Mutations in a nanobody designed against a putative DNA alkylation repair enzyme from Bacillota

Target sequence, possibly a single domain of the enzyme: MNIFEIFYASRNEENSKKMAAYMKNKFEFLGIAKHERAKLSKDFLKQHKKDISIDWEFIFKCYDMPEREFHYLALDYILL

Starting nanobody: QVQLVESGGGLVQPGGSLRLSCAASRSIDDFVLIGWYRQAPGKERESVASHTVNRKTEYADSVKGRFTISRDNAKNTVYLQMNSLKPEDTAVYYCTTVDYLEASFSWGQGTQVTVSS

A model of the two together, with the target as the first chain:
Amino acid sequence: MNIFEIFYASRNEENSKKMAAYMKNKFEFLGIAKHERAKLSKDFLKQHKKDISIDWEFIFKCYDMPEREFHYLALDYILL
Amino acid sequence: QVQLVESGGGLVQPGGSLRLSCAASRSIDDFVLIGWYRQAPGKERESVASHTVNRKTEYADSVKGRFTISRDNAKNTVYLQMNSLKPEDTAVYYCTTVDYLEASFSWGQGTQVTVSS
Repeated sequence: MNIFEIFYASRNEENSKKMAAYMKNKFEFLGIAKHERAKLSKDFLKQHKKDISIDWEFIFKCYDMPEREFHYLALDYILL
Repeated sequence: QVQLVESGGGLVQPGGSLRLSCAASRSIDDFVLIGWYRQAPGKERESVASHTVNRKTEYADSVKGRFTISRDNAKNTVYLQMNSLKPEDTAVYYCTTVDYLEASFSWGQGTQVTVSS
């Protein structure tokens, strides 16, 4: 599964609603807590730390998604 | 969300030079990525130049040695110096940024560069 499918498979609808409500519905969420998001993305980020160039298609895709967890994933990728 | 305004585009002959500017609405000190991408009609968008806080500056192979990305934090401005311009450089050029605090991706409305005889 690619990283987007991995994140979607771990979505939690109850947490998604709670996170969105806490933020006054300004953002959509998958409902994945930060520590779990870090676990899910660990291998992906480790593999891409060796990349010689930035994958702009990946960055664009992350920011095309409405859920904030993907925006945080893009940030983690940029900071490698 | 930061507002970005590109300028400095125009019509130039092959072999000419242009400097694009990208004015940010706030301090650019916290940007973890600054970059330029371009899009010609009917083509996919293409990254031209980028700089990340933890990586070195990189350029597309097609512009390497001709284009230089830079920034002036005191002026909240990002630049793209374009030398030895070619007709295939004709495109709308967009400045892009990612800031740490908002985890947001921003781009401007673009500036047209046309390289033609």

The site was mostly helical, with a hydrophobic surface formed by target W56, I59, F60, Y63, Y72, L75, I78 and L79, flanked by R68 and a loop carrying S53 and I54. The nanobody approached it with all three CDRs and part of its framework. Residues are numbered sequentially along each chain, without an antibody numbering scheme. Every structure and every gain, loss or lack of effect described here was computed, not measured.

Each variant was compared with the parent sequence, the best design up to that point. Mutations always refer to the nanobody.

The first variant combined Y100W and S104R in CDR3, and predicted binding was unchanged. Y100 had rested against target L75 and L79; tryptophan kept only L79, while nanobody V32 picked up L75. S104 had grazed target Y63, whereas arginine reached F27 of the target.

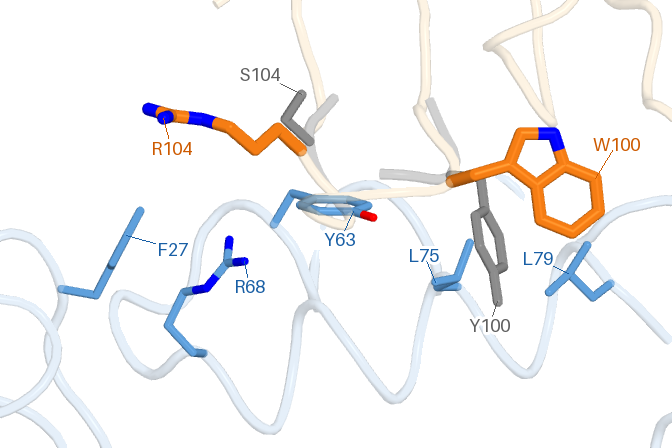
Y100W and S104R with target F27, Y63, R68, L75 and L79, showing old side chains in gray, new ones in orange and target residues in blue. These views use one predicted model apiece and draw its polar contacts as dashes; only those that persist from model to model count as bonds in the text.

R55Y in CDR2 with V98H in CDR3 was expected to be a much weaker binder. R55 had no lasting target contact, while V98 lay against target I78. The variant could not be placed reliably on the target, so no new contacts could explain the loss.

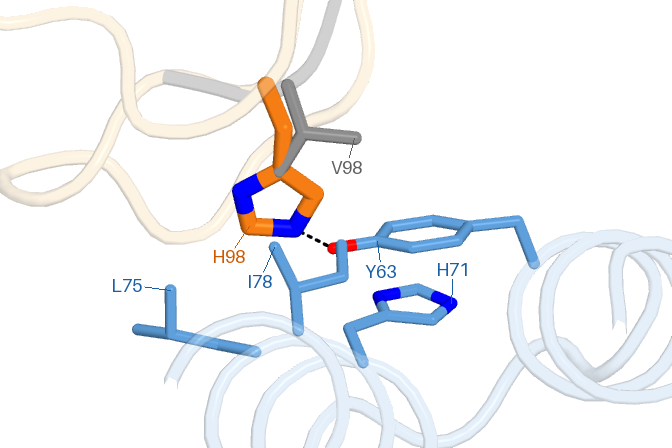
V98H with target Y63, H71, L75 and I78.

V98G was predicted to weaken binding. Glycine gave up the contact with target I78 and only brushed L75. Nanobody F105 gained a contact with I78, but this apparently did not replace the valine's hydrophobic packing.

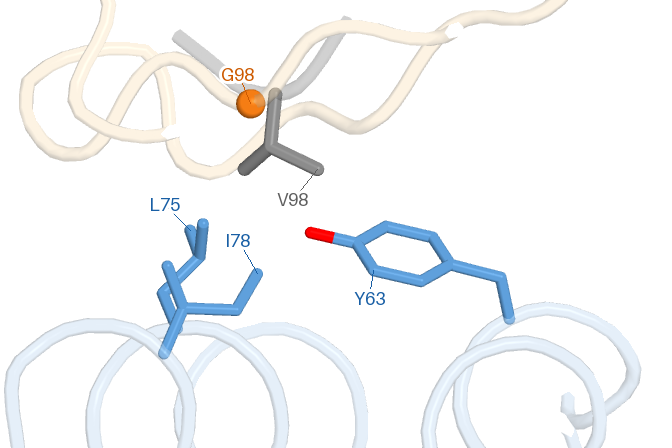
V98G with target Y63, L75 and I78.

The CDR2 mutation E58M was predicted to be harmless. Methionine lay against target S53 and I54 as glutamate had, but lacked its hydrogen bond to the I54 backbone, suggesting that this bond was dispensable.

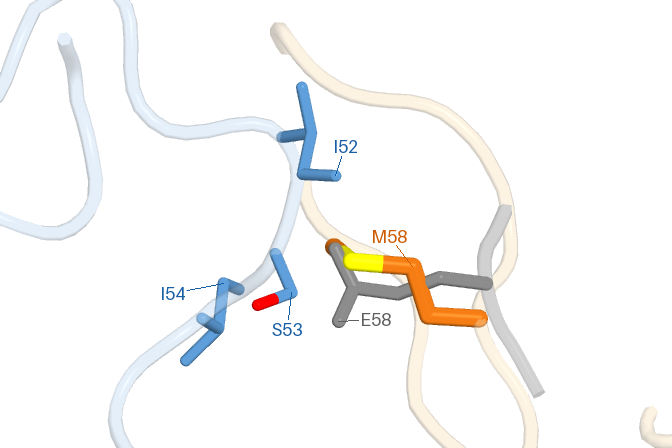
E58M with target I52, S53 and I54.

R55W with V98R came out far behind in the prediction, and no dependable binding geometry emerged. Putting a charge where valine had met target I78 could be costly, but the tryptophan at position 55 could also have been responsible.

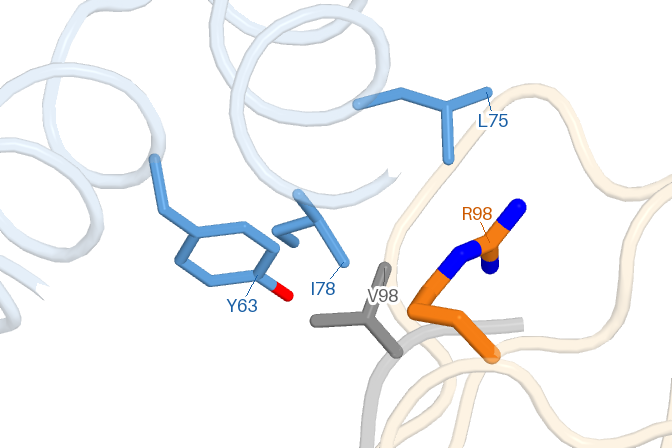
V98R with target Y63, L75 and I78.

With N54I in CDR2, predicted binding stayed about level. Asparagine's hydrogen bond to the backbone of target L79 gave way to nonpolar contact with L79 and L80, and nanobody R55 gained hydrogen bonds to the backbone of target H48 and D51. These gains may have offset the lost bond.

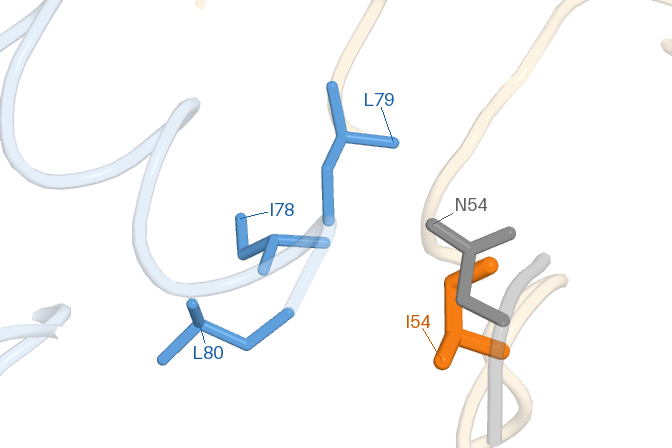
N54I with target I78, L79 and L80.

L33V in CDR1 made no appreciable difference to predicted binding. Valine touched target W56 and I78, as leucine had. The hydrogen bond to W56 passed from nanobody S47 to S50, and R55 bonded to the target D51 backbone. Nanobody N54 lost its bond to target L79, and E58 its packing against target I54.

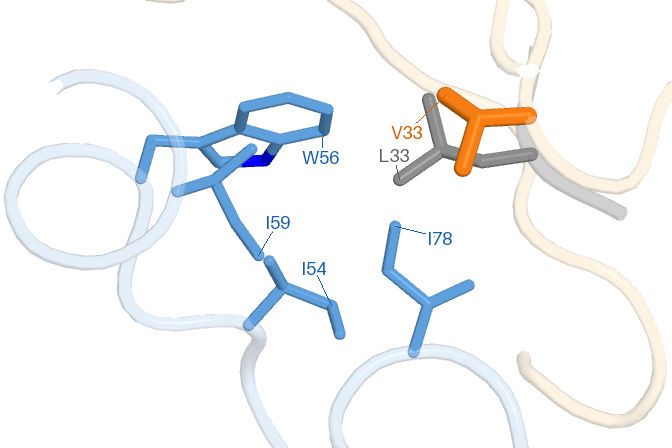
L33V with target I54, W56, I59 and I78.

F105W in CDR3 was predicted to be neutral. Phenylalanine had contacted target I59, F60 and Y63. The larger ring retained F60 and Y63 but not I59, so its extra surface found no new partner.

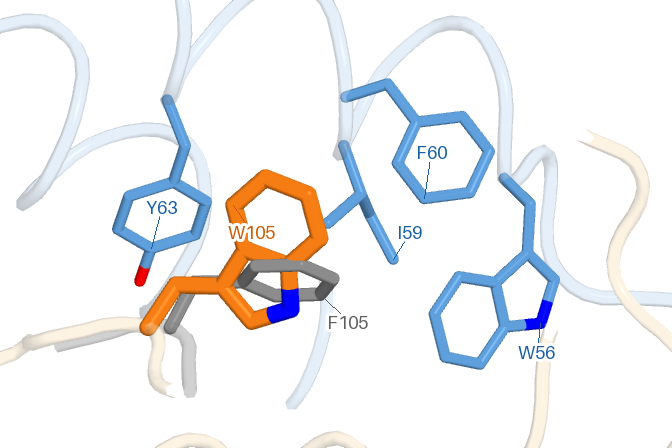
F105W with target W56, I59, F60 and Y63.

V53Y in CDR2 with E102Y in CDR3 left predicted binding unchanged. Y53 settled against target L79, which valine had only skimmed, while nanobody N54 lost its hydrogen bond to that residue. Position 102 still bonded to target R68 through its backbone, an interaction that does not require glutamate.

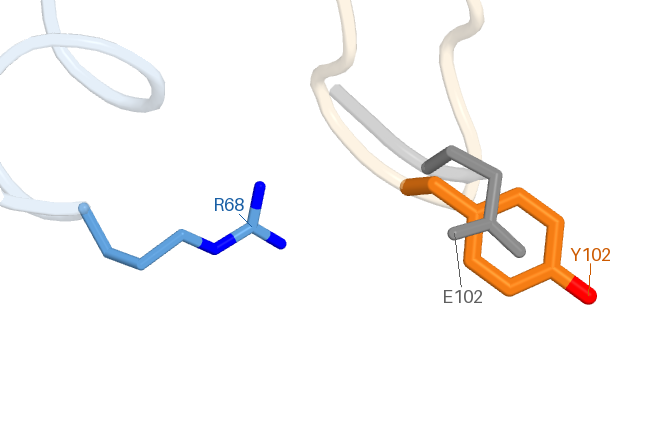
E102Y with target R68.

R55F with E58L was predicted to be harmful, and the modelled placement was uncertain. Leucine could not have made glutamate's hydrogen bond to target I54, but E58M had lacked it too without penalty. Suspicion therefore fell on the aromatic at position 55, a feature shared with the earlier poorly placed variants, though never tested alone.

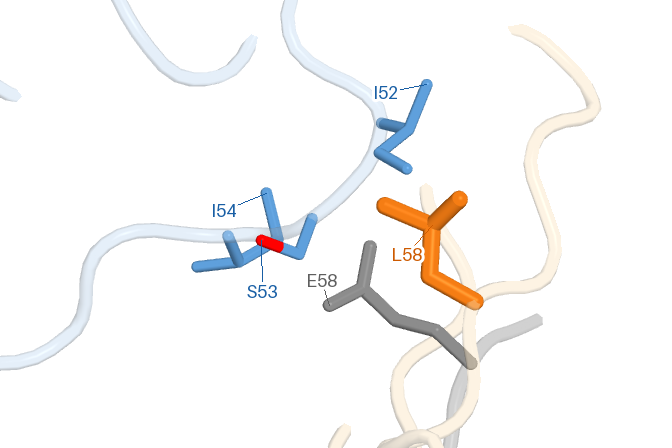
E58L with target I52, S53 and I54.

N54I with V98L came out even in the prediction. Isoleucine again traded the hydrogen bond to target L79 for packing against it. Leucine kept valine's contact with target I78 and added Y63 and L75, showing that a larger aliphatic residue could fit here without an evident benefit.

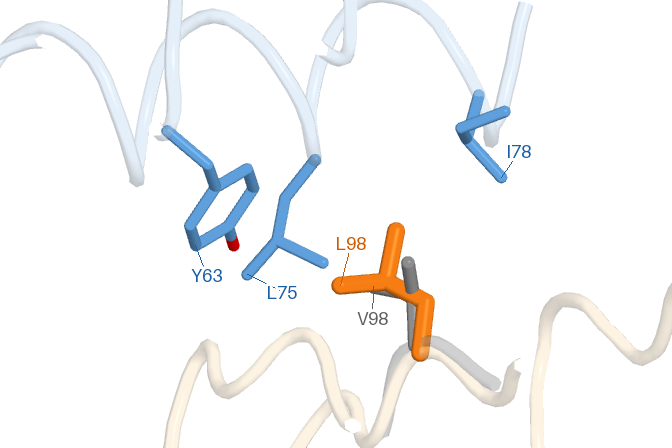
V98L with target Y63, L75 and I78.

F105L was predicted to strengthen binding and became the parent sequence. Leucine held target F60 and Y63 and let go of I59. Nanobody T96 gained contact with target W56, while R45 lost its salt bridge to target D64. Since tryptophan had kept the same partners without a gain, the smaller side chain may have let the surfaces settle together more closely.

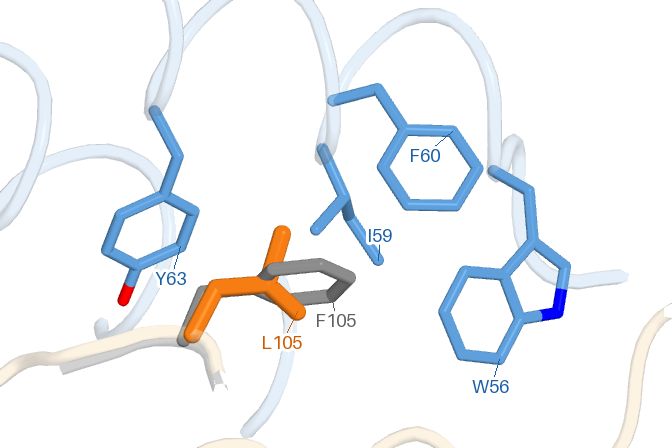
F105L with target W56, I59, F60 and Y63.

V32Y in CDR1 reduced predicted binding. Valine had covered target I78 and L79, whereas tyrosine met L75 and L79. Nanobody Y100 lost target L79, and A103 lost both its packing against target Y72 and the backbone hydrogen bond it made to R68 in this parent. The ring probably crowded CDR3.

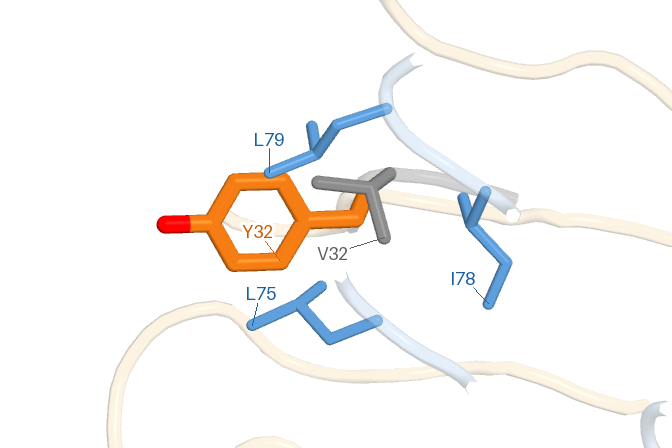
V32Y with target L75, I78 and L79.

D30N in CDR1 with A103V in CDR3 was expected to be a stronger binder, and both mutations were carried forward. Neither residue at position 30 engaged the target steadily. V103 kept alanine's backbone bond to target R68 and its contact with Y72, and added packing against R68, H71 and L75. Nanobody Y37 gained contact with target W56 as S47 lost its bond there. Better filling by valine was a plausible explanation, but the two mutations were not separated.

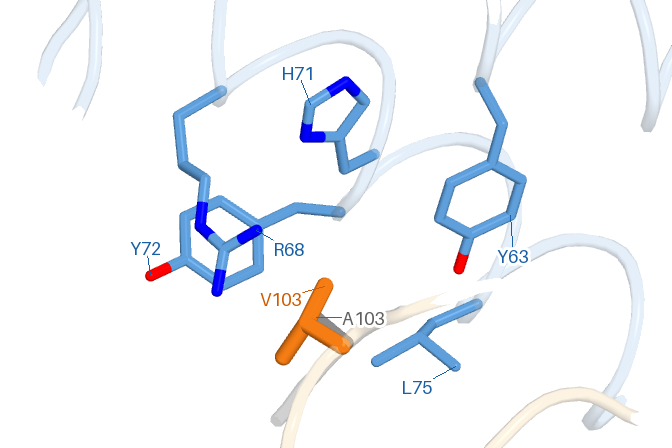
A103V with target Y63, R68, H71, Y72 and L75.

D99G in CDR3 came out behind in the prediction. Aspartate had only glanced against target L75, and glycine made no persistent contact. So small a change hardly explained the result; glycine may have made the loop too flexible.

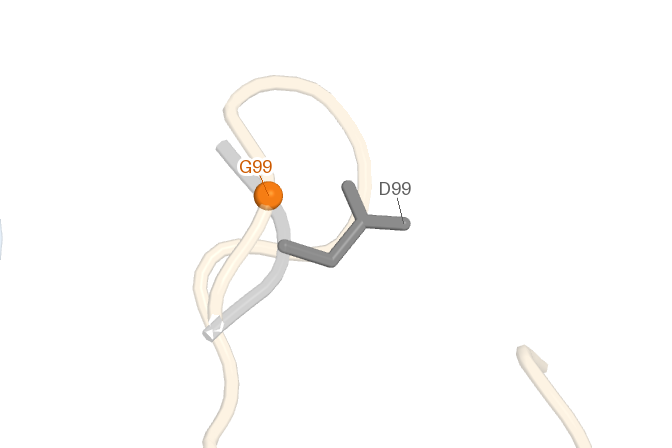
D99G, with no target residue close enough to be drawn.

L33A was predicted to strengthen binding greatly and joined the parent sequence. Alanine still touched target W56 and I78, and nanobody E58 gained a hydrogen bond to target S53. The contacts alone did not account for so large an effect. Leucine may have been too bulky for close approach, with valine, tried in an earlier parent, not small enough to help.

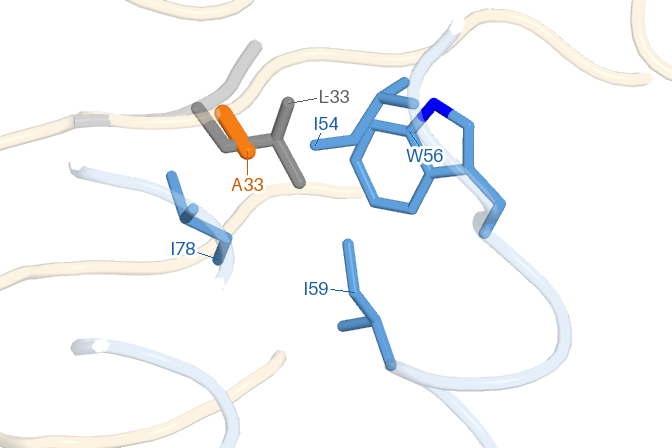
L33A with target I54, W56, I59 and I78.

For I34M in CDR1 with T52V in CDR2, predicted binding was unchanged. Methionine, like isoleucine, made only marginal contact with target W56. T52 had lain against target I54 and I78; valine kept only I54, and nanobody N54 lost its hydrogen bond to target L79.

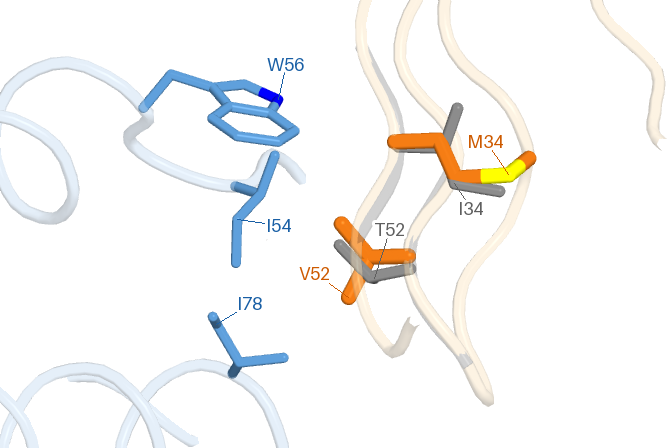
T52V and I34M with target I54, W56 and I78.

T52V alone was also predicted to be harmless. The same contacts with target I78 and L79 disappeared, tying those losses to T52V and suggesting that neither the threonine hydroxyl nor those contacts were essential.

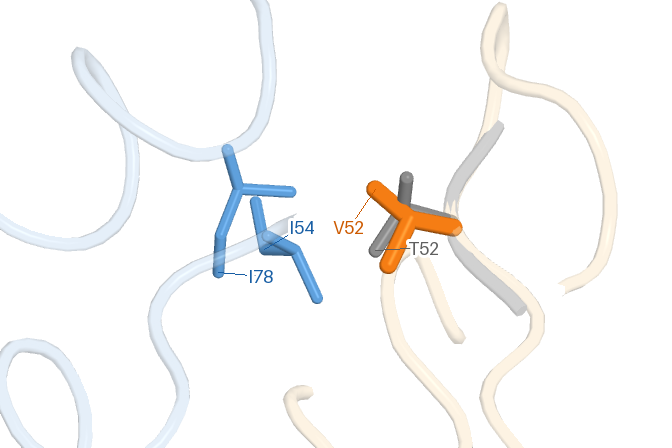
T52V with target I54 and I78.

V32I with I34L came out level in the prediction. I32 preserved valine's packing against target I78 and L79, and position 34 remained at the fringe of target W56. These conservative changes seemed to leave the fit much as it was.

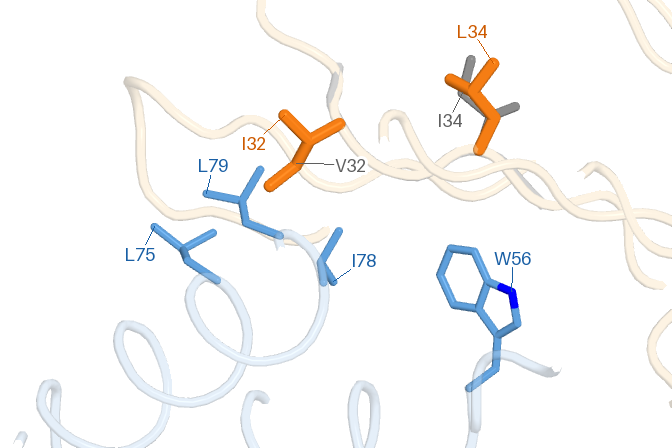
V32I and I34L with target W56, L75, I78 and L79.

The best design carried D30N, L33A, A103V and F105L. It was expected to be a much stronger binder than the starting nanobody, and its interface was modelled with confidence.

Final nanobody: QVQLVESGGGLVQPGGSLRLSCAASRSIDNFVAIGWYRQAPGKERESVASHTVNRKTEYADSVKGRFTISRDNAKNTVYLQMNSLKPEDTAVYYCTTVDYLEVSLSWGQGTQVTVSS

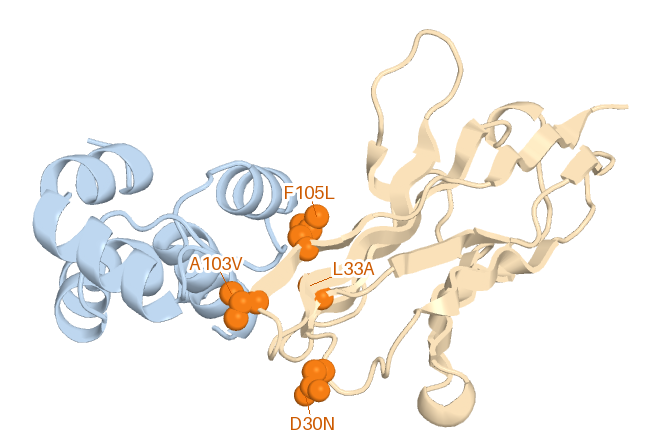
The final complex, with the target in pale blue, the nanobody in pale orange and the side chains that differ from the start as orange spheres.

The predictions favored compact hydrophobic side chains against this target. On the nanobody, that meant alanine at 33 against target W56 and I78, leucine at 105 against F60 and Y63, and valine or isoleucine at 32 against I78 and L79. Position 98 suited valine or leucine against target I78. Valine at 103, favored together with N30, lay against target R68, H71, Y72 and L75. Nanobody Y37, S50, T96 and W107 completed the cover over target W56 and F60, and Y100 rested on target L75 and L79.

The backbone of nanobody residues 102 and 103 hydrogen-bonded to target R68, while the polar side chains at 54 and 58 could be exchanged for isoleucine and methionine, respectively, with little predicted effect. The predictions argued against tyrosine at 32 and glycine at 98 or 99. Aromatics at 55, histidine or arginine at 98, and leucine at 58 appeared only in unfavorable pairs, so their individual effects remained uncertain.